# Fitting an antibody to a Wbl-type protein, mutation by mutation

An arginine sits at the end of a helix in our target, a 4Fe-4S Wbl-type domain-containing protein from Microbacteriaceae. It offers a binder both a positive charge and a long stalk to lean against, and our starting antibody Fv was modelled over it and the neighbouring helix surface.

Target sequence: MSADDAWDALNDALAHTTPACEGRVLFTADRLSDDQRALCKSICARCPLFDLCDAYAITAKVESGYWAGHSYSPKGRK

Starting Fv: VH: EVQLQQSGAELVKPGASVKLSCKASGYTLTNSVMHWVKQRPGQGLEWIGLINSYNGKTYYNEKFKTRATLTVDKSSSTAYMQLSSLTSEDSAVYYCAREEMYSGPGFMDVWGTGTTVTVSS VL: QIVLTQSPALMAASPGEKVTITCSVSSSVYSDFFHWYQQKSETSPKPWIYGASNLASGVPIRFSGSGSGTSYSLTISSLEAEDAATYYCQQALNFPSTFGGGTKLEIK

All structures and binding outcomes here come from predicted interfaces, and none was tested by experiment. Numbering is sequential along each chain. Antibody residues are marked VH or VL, and unmarked residues belong to the target.

In the starting model, VH Val33 and VH Glu99 met that arginine, Arg46. CDR-H2 covered the stretch from Ala45 to Phe50, while the VL loops lay against Leu39, Ser42 and Ile43 and reached Arg24. Each variant was made from, and compared with, the best design so far, called the reference.

## 1. VH G106M and VL Y30L/F95P

VH Gly106 in CDR-H3 grazed Arg46, VL Tyr30 in CDR-L1 rested on Leu39, and VL Phe95 in CDR-L3 covered Ser42 and Ala45. Replacing all three was predicted to weaken binding. No reliable pose emerged. Proline may have cost CDR-L3 both its shape and an aromatic contact, but the mutations' effects could not be separated.

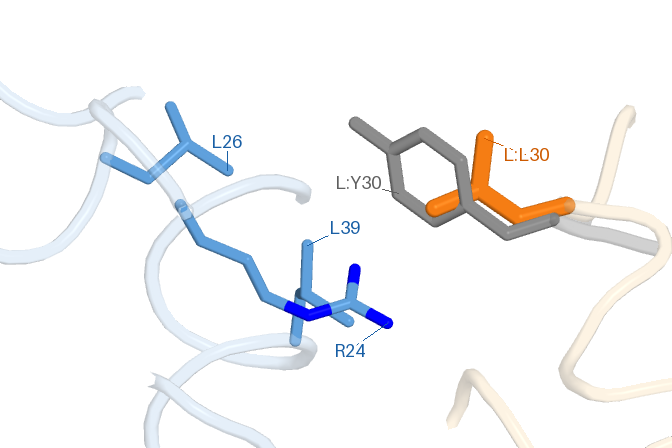
VL Y30L overlaid on the reference pose near Arg24, Leu26 and Leu39, with the old side chain gray, the new one orange and target residues blue. Throughout, dashed lines are the polar contacts of just the one model drawn; only those that persist from model to model count as bonds in the text.

## 2. VH K57W and VL L93I/F95L

VH Lys57 in CDR-H2 lay against Phe50. VL Leu93 touched Leu39 and hydrogen-bonded to Ser42 through its backbone, while VL Phe95 met Ser42 and Ala45. This variant was expected to be a weaker binder, and its placement was uncertain. The lost charge or the reshaped CDR-L3 surface could have been responsible.

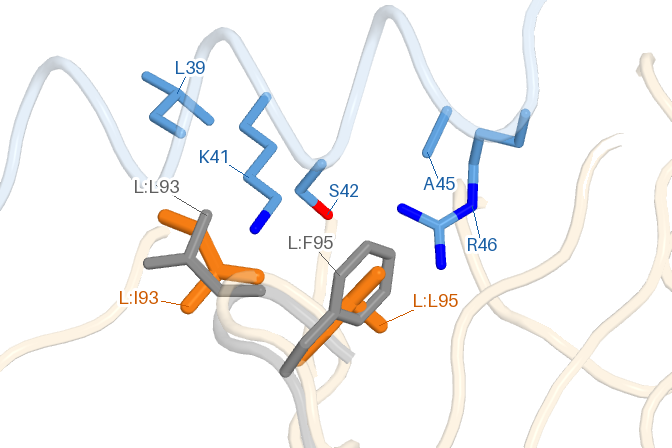
VL L93I/F95L overlaid on the reference pose beside Leu39, Ser42 and Ala45.

## 3. VL Y30E

This mutation replaced the CDR-L1 tyrosine resting on Leu39 with glutamate. Predicted affinity was much higher, and the variant became the reference.

VL Glu30 gave up the Leu39 contact and formed a salt bridge with Arg24, in a target loop. A charged partner for that arginine was probably worth more than a ring on Leu39, which VL Phe33 and VL Leu93 already covered.

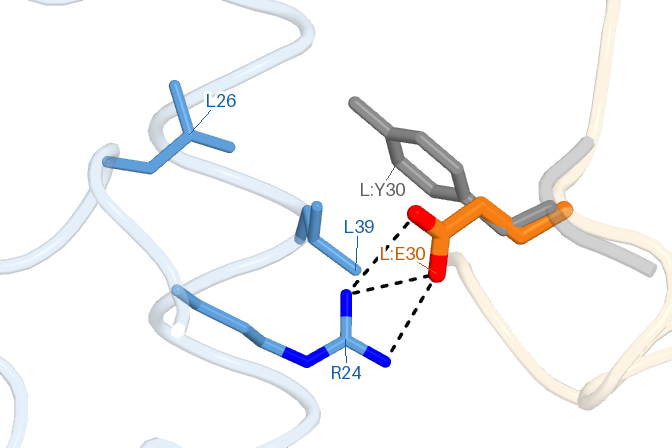
VL Y30E with Arg24, Leu26 and Leu39.

## 4. VH Y59W and VL D32W/F95Y

In the new reference, VH Tyr59 in CDR-H2 contacted Lys41 and Ala45, VL Asp32 in CDR-L1 only brushed Arg24, and VL Phe95 still covered Ser42 and Ala45. Enlarging all three was predicted to weaken binding greatly. The variant had no dependable pose. Crowding against the helix was one plausible cause, and removing an acid near Arg24 was another.

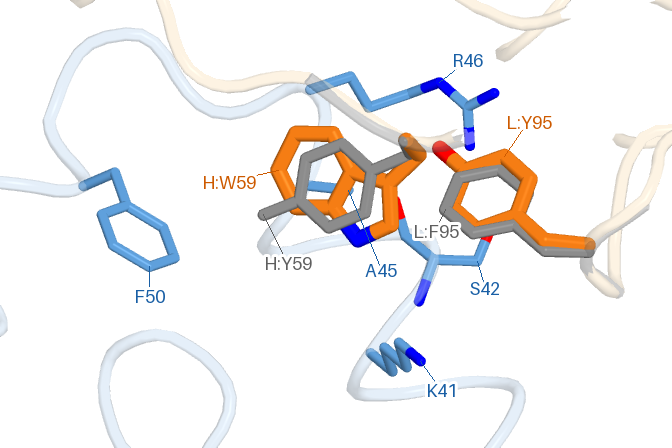
VL F95Y and VH Y59W overlaid on the reference pose near Lys41, Ser42 and Ala45.

## 5. VH V33L

VH Val33 in CDR-H1 sat against Arg46, and leucine added a single carbon. Predicted affinity fell sharply. The complex could not be modelled with confidence, though the result suggested that a longer side chain fitted poorly beside the arginine in this reference.

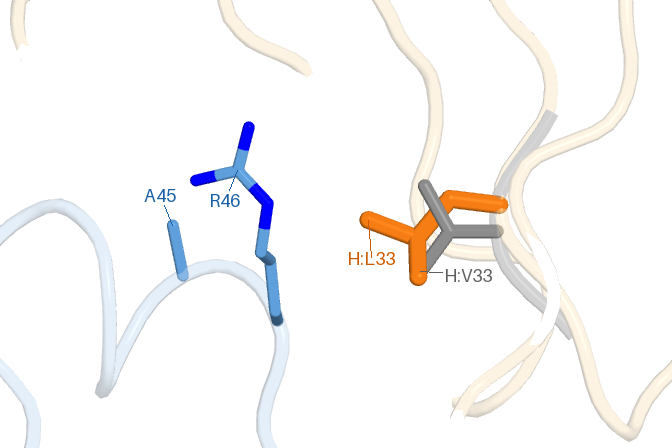
VH V33L beside Ala45 and Arg46.

## 6. VH V33I/Y54W/Y59L

VH Val33 touched Arg46, VH Tyr54 in CDR-H2 lay on Pro48, and VH Tyr59 spanned Lys41 and Ala45. The triple variant was expected to be a much weaker binder.

VH Ile33 stayed on Arg46, and VH Trp54 spread across Arg46, Cys47 and Pro48, but VH Leu59 hardly reached Ala45. Despite some new VL contacts, hydrogen bonds from VH Asn52 to Cys47 and from VL Ala92 to Ser42 disappeared, as did the contact between VH Lys57 and Phe50. The added packing apparently did not cover those losses.

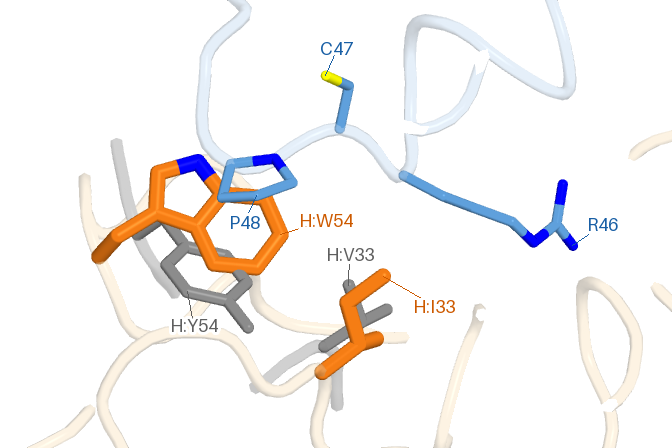
VH V33I/Y54W with Arg46, Cys47 and Pro48.

## 7. VH S53T/S103T/P105H

VH Ser53 in CDR-H2 and VH Ser103 in CDR-H3 had no lasting target contact, and VH Pro105 just skimmed Arg46. Together, these mutations lowered predicted affinity considerably.

The new side chains gained no contacts, while VH Asn52 lost its bond to the Cys47 backbone and VH Tyr54 left Pro48. Residues that scarcely touch a target may still shape the loops that do.

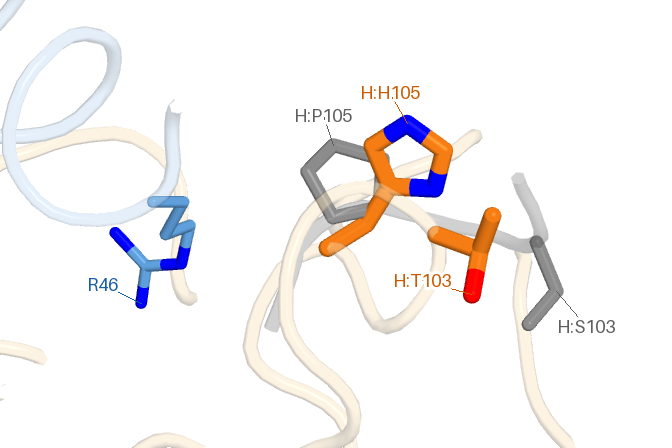
VH S103T/P105H shown with Arg46.

## 8. VH Y54L

Here the tyrosine on Pro48 alone became leucine. Binding was predicted to be far weaker. VH Leu54 still touched Pro48, so the contacts did not explain the drop. Aromatic faces often pair well with proline rings, and a branched aliphatic group may have been a poor substitute.

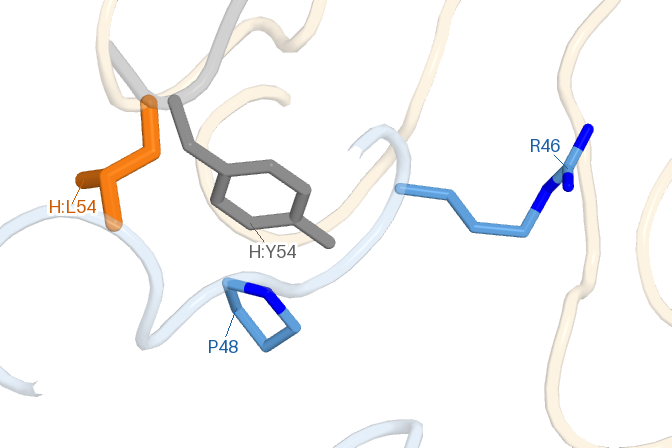
VH Y54L beside Arg46 and Pro48.

## 9. VH K57R

In this reference, VH Lys57 lay against Phe50 and also formed a salt bridge with Asp51. Changing it to arginine was predicted to strengthen binding, and the mutation joined VL Y30E in the reference.

VH Arg57 kept the same partners. Its flat guanidinium group may have suited the phenyl ring better while offering the acid more hydrogen-bonding options.

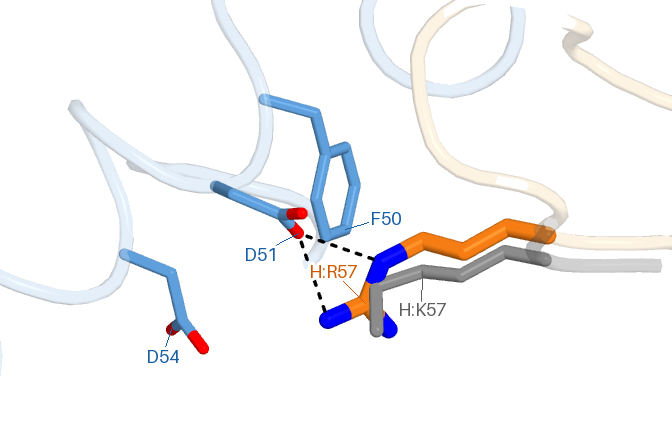
VH K57R with Phe50, Asp51 and Asp54.

## 10. VH V33L

The valine against Arg46 again became leucine, now with VH Arg57 present. Predicted affinity was lower than the reference's. This time there was a usable pose, in which VH Leu33 touched Arg46 and VL Phe95 also reached it. The contacts showed no obvious defect, although the extra bulk may have subtly altered the fit.

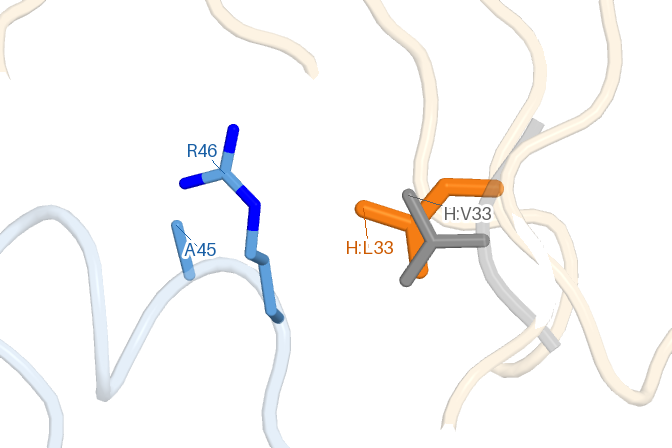
VH V33L with Ala45 and Arg46.

## 11. VL F33R/L93H/F95N

All three positions faced the helix: VL Phe33 in CDR-L1 on Leu39 and Ile43, VL Leu93 on Leu39 and Ser42, and VL Phe95 on Ser42 and Ala45. With polar replacements, the Fv was expected to bind much more weakly. No trustworthy pose remained. The helix's largely nonpolar face would probably offer these side chains little in return for shedding their water.

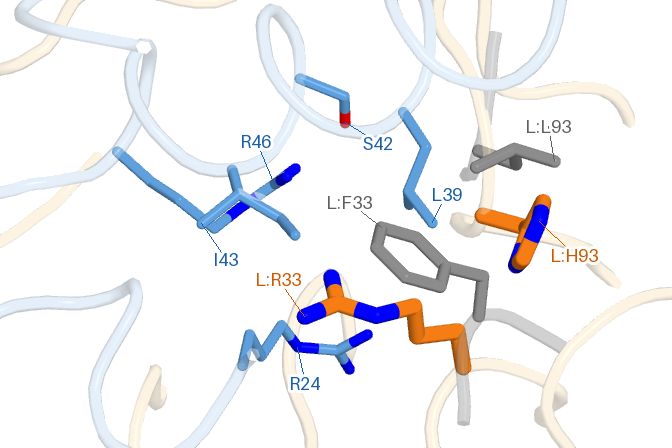
VL F33R/L93H near Leu39, Ser42, Ile43 and Arg46.

## 12. VH N52L/Y59V and VL F33W

VH Asn52 in CDR-H2 hydrogen-bonded to the backbone of Ala45 and Cys47, VH Tyr59 touched Ala45, and VL Phe33 covered Leu39 and Ile43. The combination was predicted to weaken binding substantially.

VL Trp33 extended its reach to Ser42 and Arg46. However, VH Leu52 merely leaned on Arg46, VH Val59 scarcely met Ala45, and VL Ala92 lost its backbone bond to Ser42. As in variant 6, broader packing seemed a poor trade for hydrogen bonds and the ring of VH Tyr59.

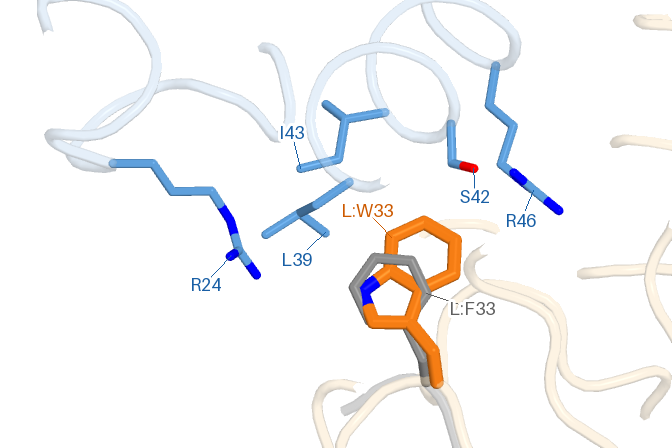
VL F33W among Leu39, Ser42, Ile43 and Arg46.

## 13. VH E99Q

VH Glu99 in CDR-H3 lay along Arg46 and formed a salt bridge with it. Glutamine kept nearly the same shape without the charge. Predicted affinity dropped steeply, and the Fv could not be placed reliably. The similarity in shape pointed to the negative charge as the important feature.

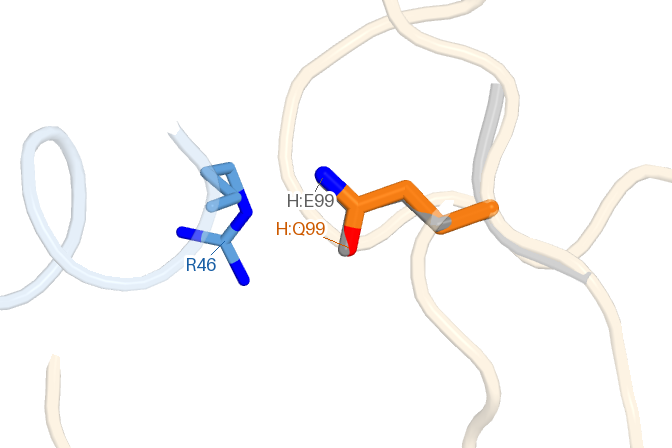
VH E99Q overlaid on the reference pose beside Arg46.

## 14. VH E99V

The same salt-bridge partner of Arg46 next became valine. This too was expected to be a far weaker binder, with no settled pose. Neither a polar nor a nonpolar neutral residue had substituted for glutamate, supporting the inference that Arg46 needed a countercharge here.

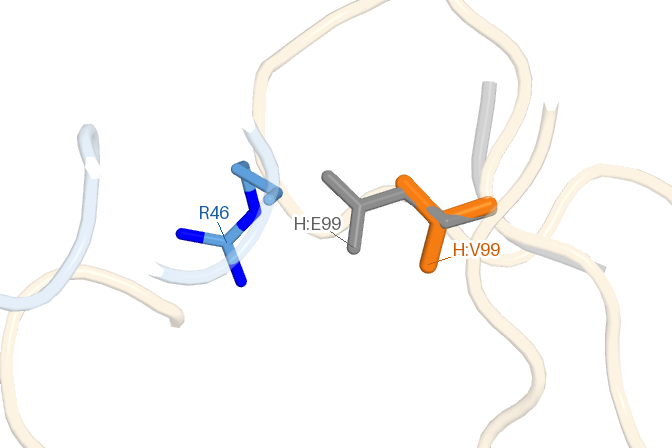
VH E99V overlaid on the reference pose next to Arg46.

## 15. VH M101I

VH Met101 in CDR-H3, which by now touched Ala20 and Arg46, became isoleucine. Predicted affinity was essentially unchanged, and the reference kept methionine. VH Ile101 retained only the Arg46 contact, suggesting that reaching Ala20 added little.

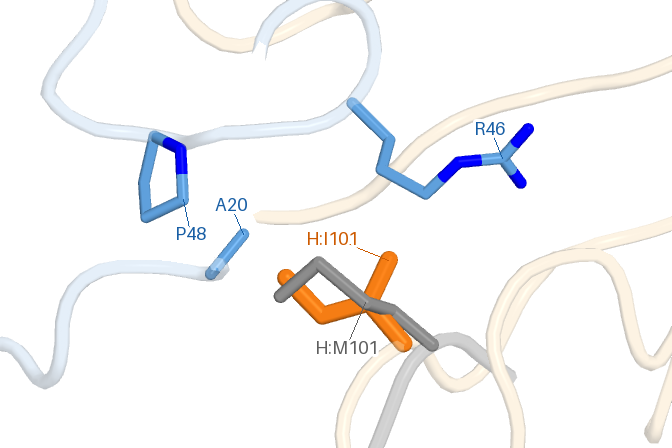
VH M101I with Ala20, Arg46 and Pro48.

## 16. VH V33L/F107P and VL N94Y

VH Val33 contacted Arg46, VH Phe107 in CDR-H3 had no consistent target partner, and VL Asn94 in CDR-L3 lightly brushed Ala38. This set was predicted to strengthen binding, and all three mutations entered the reference.

VL Tyr94 settled on Ala38 and Leu39, VH Leu33 stayed on Arg46, and VH Pro107 made no stable contact. Elsewhere, VH Asn55 gained a hydrogen bond to Asp51, and VH Tyr102 met Thr17 and Pro48. Meanwhile, VH Asn52 lost its bonds to the target backbone, and VH Tyr54 left Pro48.

Since VH V33L alone had twice lowered predicted affinity, the other mutations may have offset or accommodated it, perhaps through added helix coverage or a reshaped CDR-H3. Neither was tested alone.

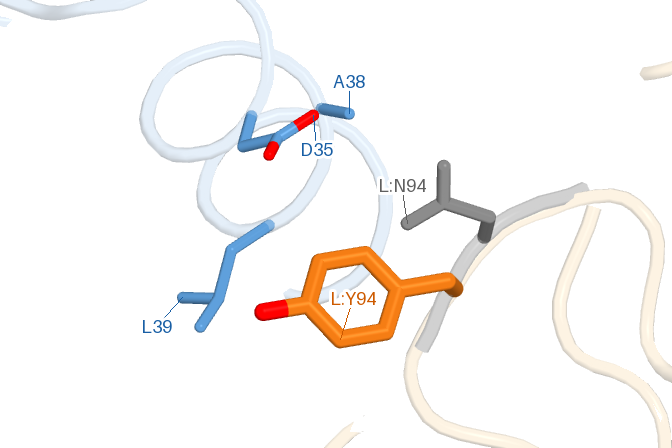
VL N94Y with Asp35, Ala38 and Leu39.

## 17. VH R57F

VH Arg57, whose steady partner was now only Phe50, became phenylalanine. Predicted affinity was much lower. VH Phe57 touched Ala45 as well as Phe50, VL Ala92 regained its bond to Ser42 and VL Tyr94 reached Asp35, while VH Tyr102 lost Thr17. Those contacts did not readily explain so large a drop. Positive charge near Asp51 may have mattered even without a persistent salt bridge.

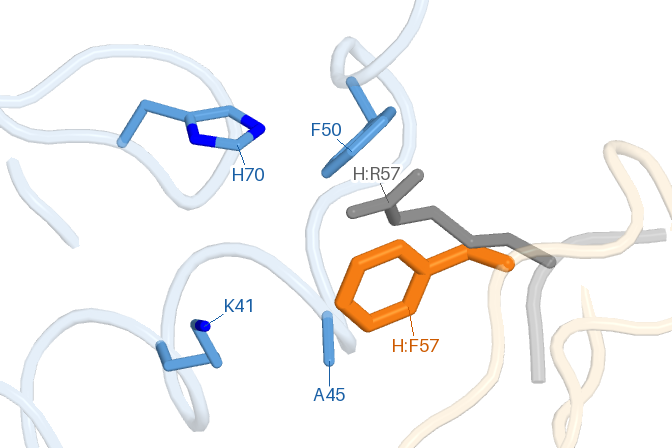
VH R57F near Lys41, Ala45, Phe50 and His70.

## What this target wants from a binder

The best design was variant 16, carrying VH V33L/K57R/F107P and VL Y30E/N94Y. It was expected to be a much stronger binder than the starting Fv, although confidence in its modelled interface was moderate.

Final Fv: VH: EVQLQQSGAELVKPGASVKLSCKASGYTLTNSLMHWVKQRPGQGLEWIGLINSYNGRTYYNEKFKTRATLTVDKSSSTAYMQLSSLTSEDSAVYYCAREEMYSGPGPMDVWGTGTTVTVSS VL: QIVLTQSPALMAASPGEKVTITCSVSSSVESDFFHWYQQKSETSPKPWIYGASNLASGVPIRFSGSGSGTSYSLTISSLEAEDAATYYCQQALYFPSTFGGGTKLEIK

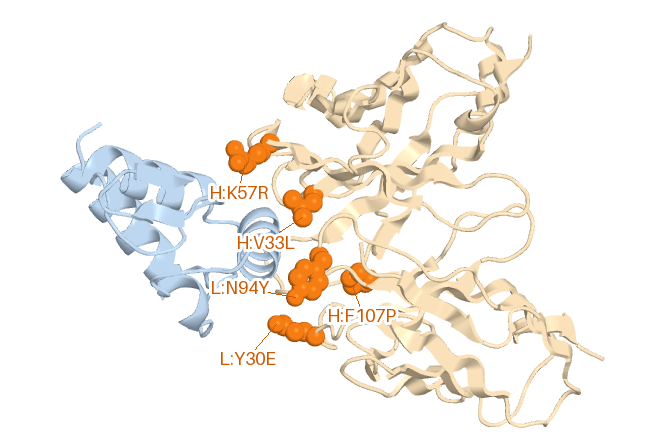
The final complex, with the target pale blue, the Fv pale orange and side chains that differ from the start as orange spheres.

The predictions favored matching charges: glutamate at VH 99 for Arg46, glutamate at VL 30 for Arg24, and arginine at VH 57 beside Phe50 and Asp51. Along the helix from Ala38 to Arg46, they favored aromatic and nonpolar cover, supplied by VL Phe33, VL Leu93, VL Tyr94, VL Phe95 and VH Tyr59. Every reference also placed a tyrosine on Pro48, first VH Tyr54 and later VH Tyr102, and kept hydrogen bonds from a CDR-H2 asparagine and the CDR-L3 backbone.

The clearest things to avoid, by these predictions, were neutralizing VH Glu99, putting phenylalanine at VH 57, swapping the ring on Pro48 for leucine, and lengthening VH Val33 on its own. Combined mutations argued more tentatively against making the VL patch polar, shrinking VH Tyr59 or adding tryptophans. Complementary charge and shape appeared to count for more than simply touching more of the target.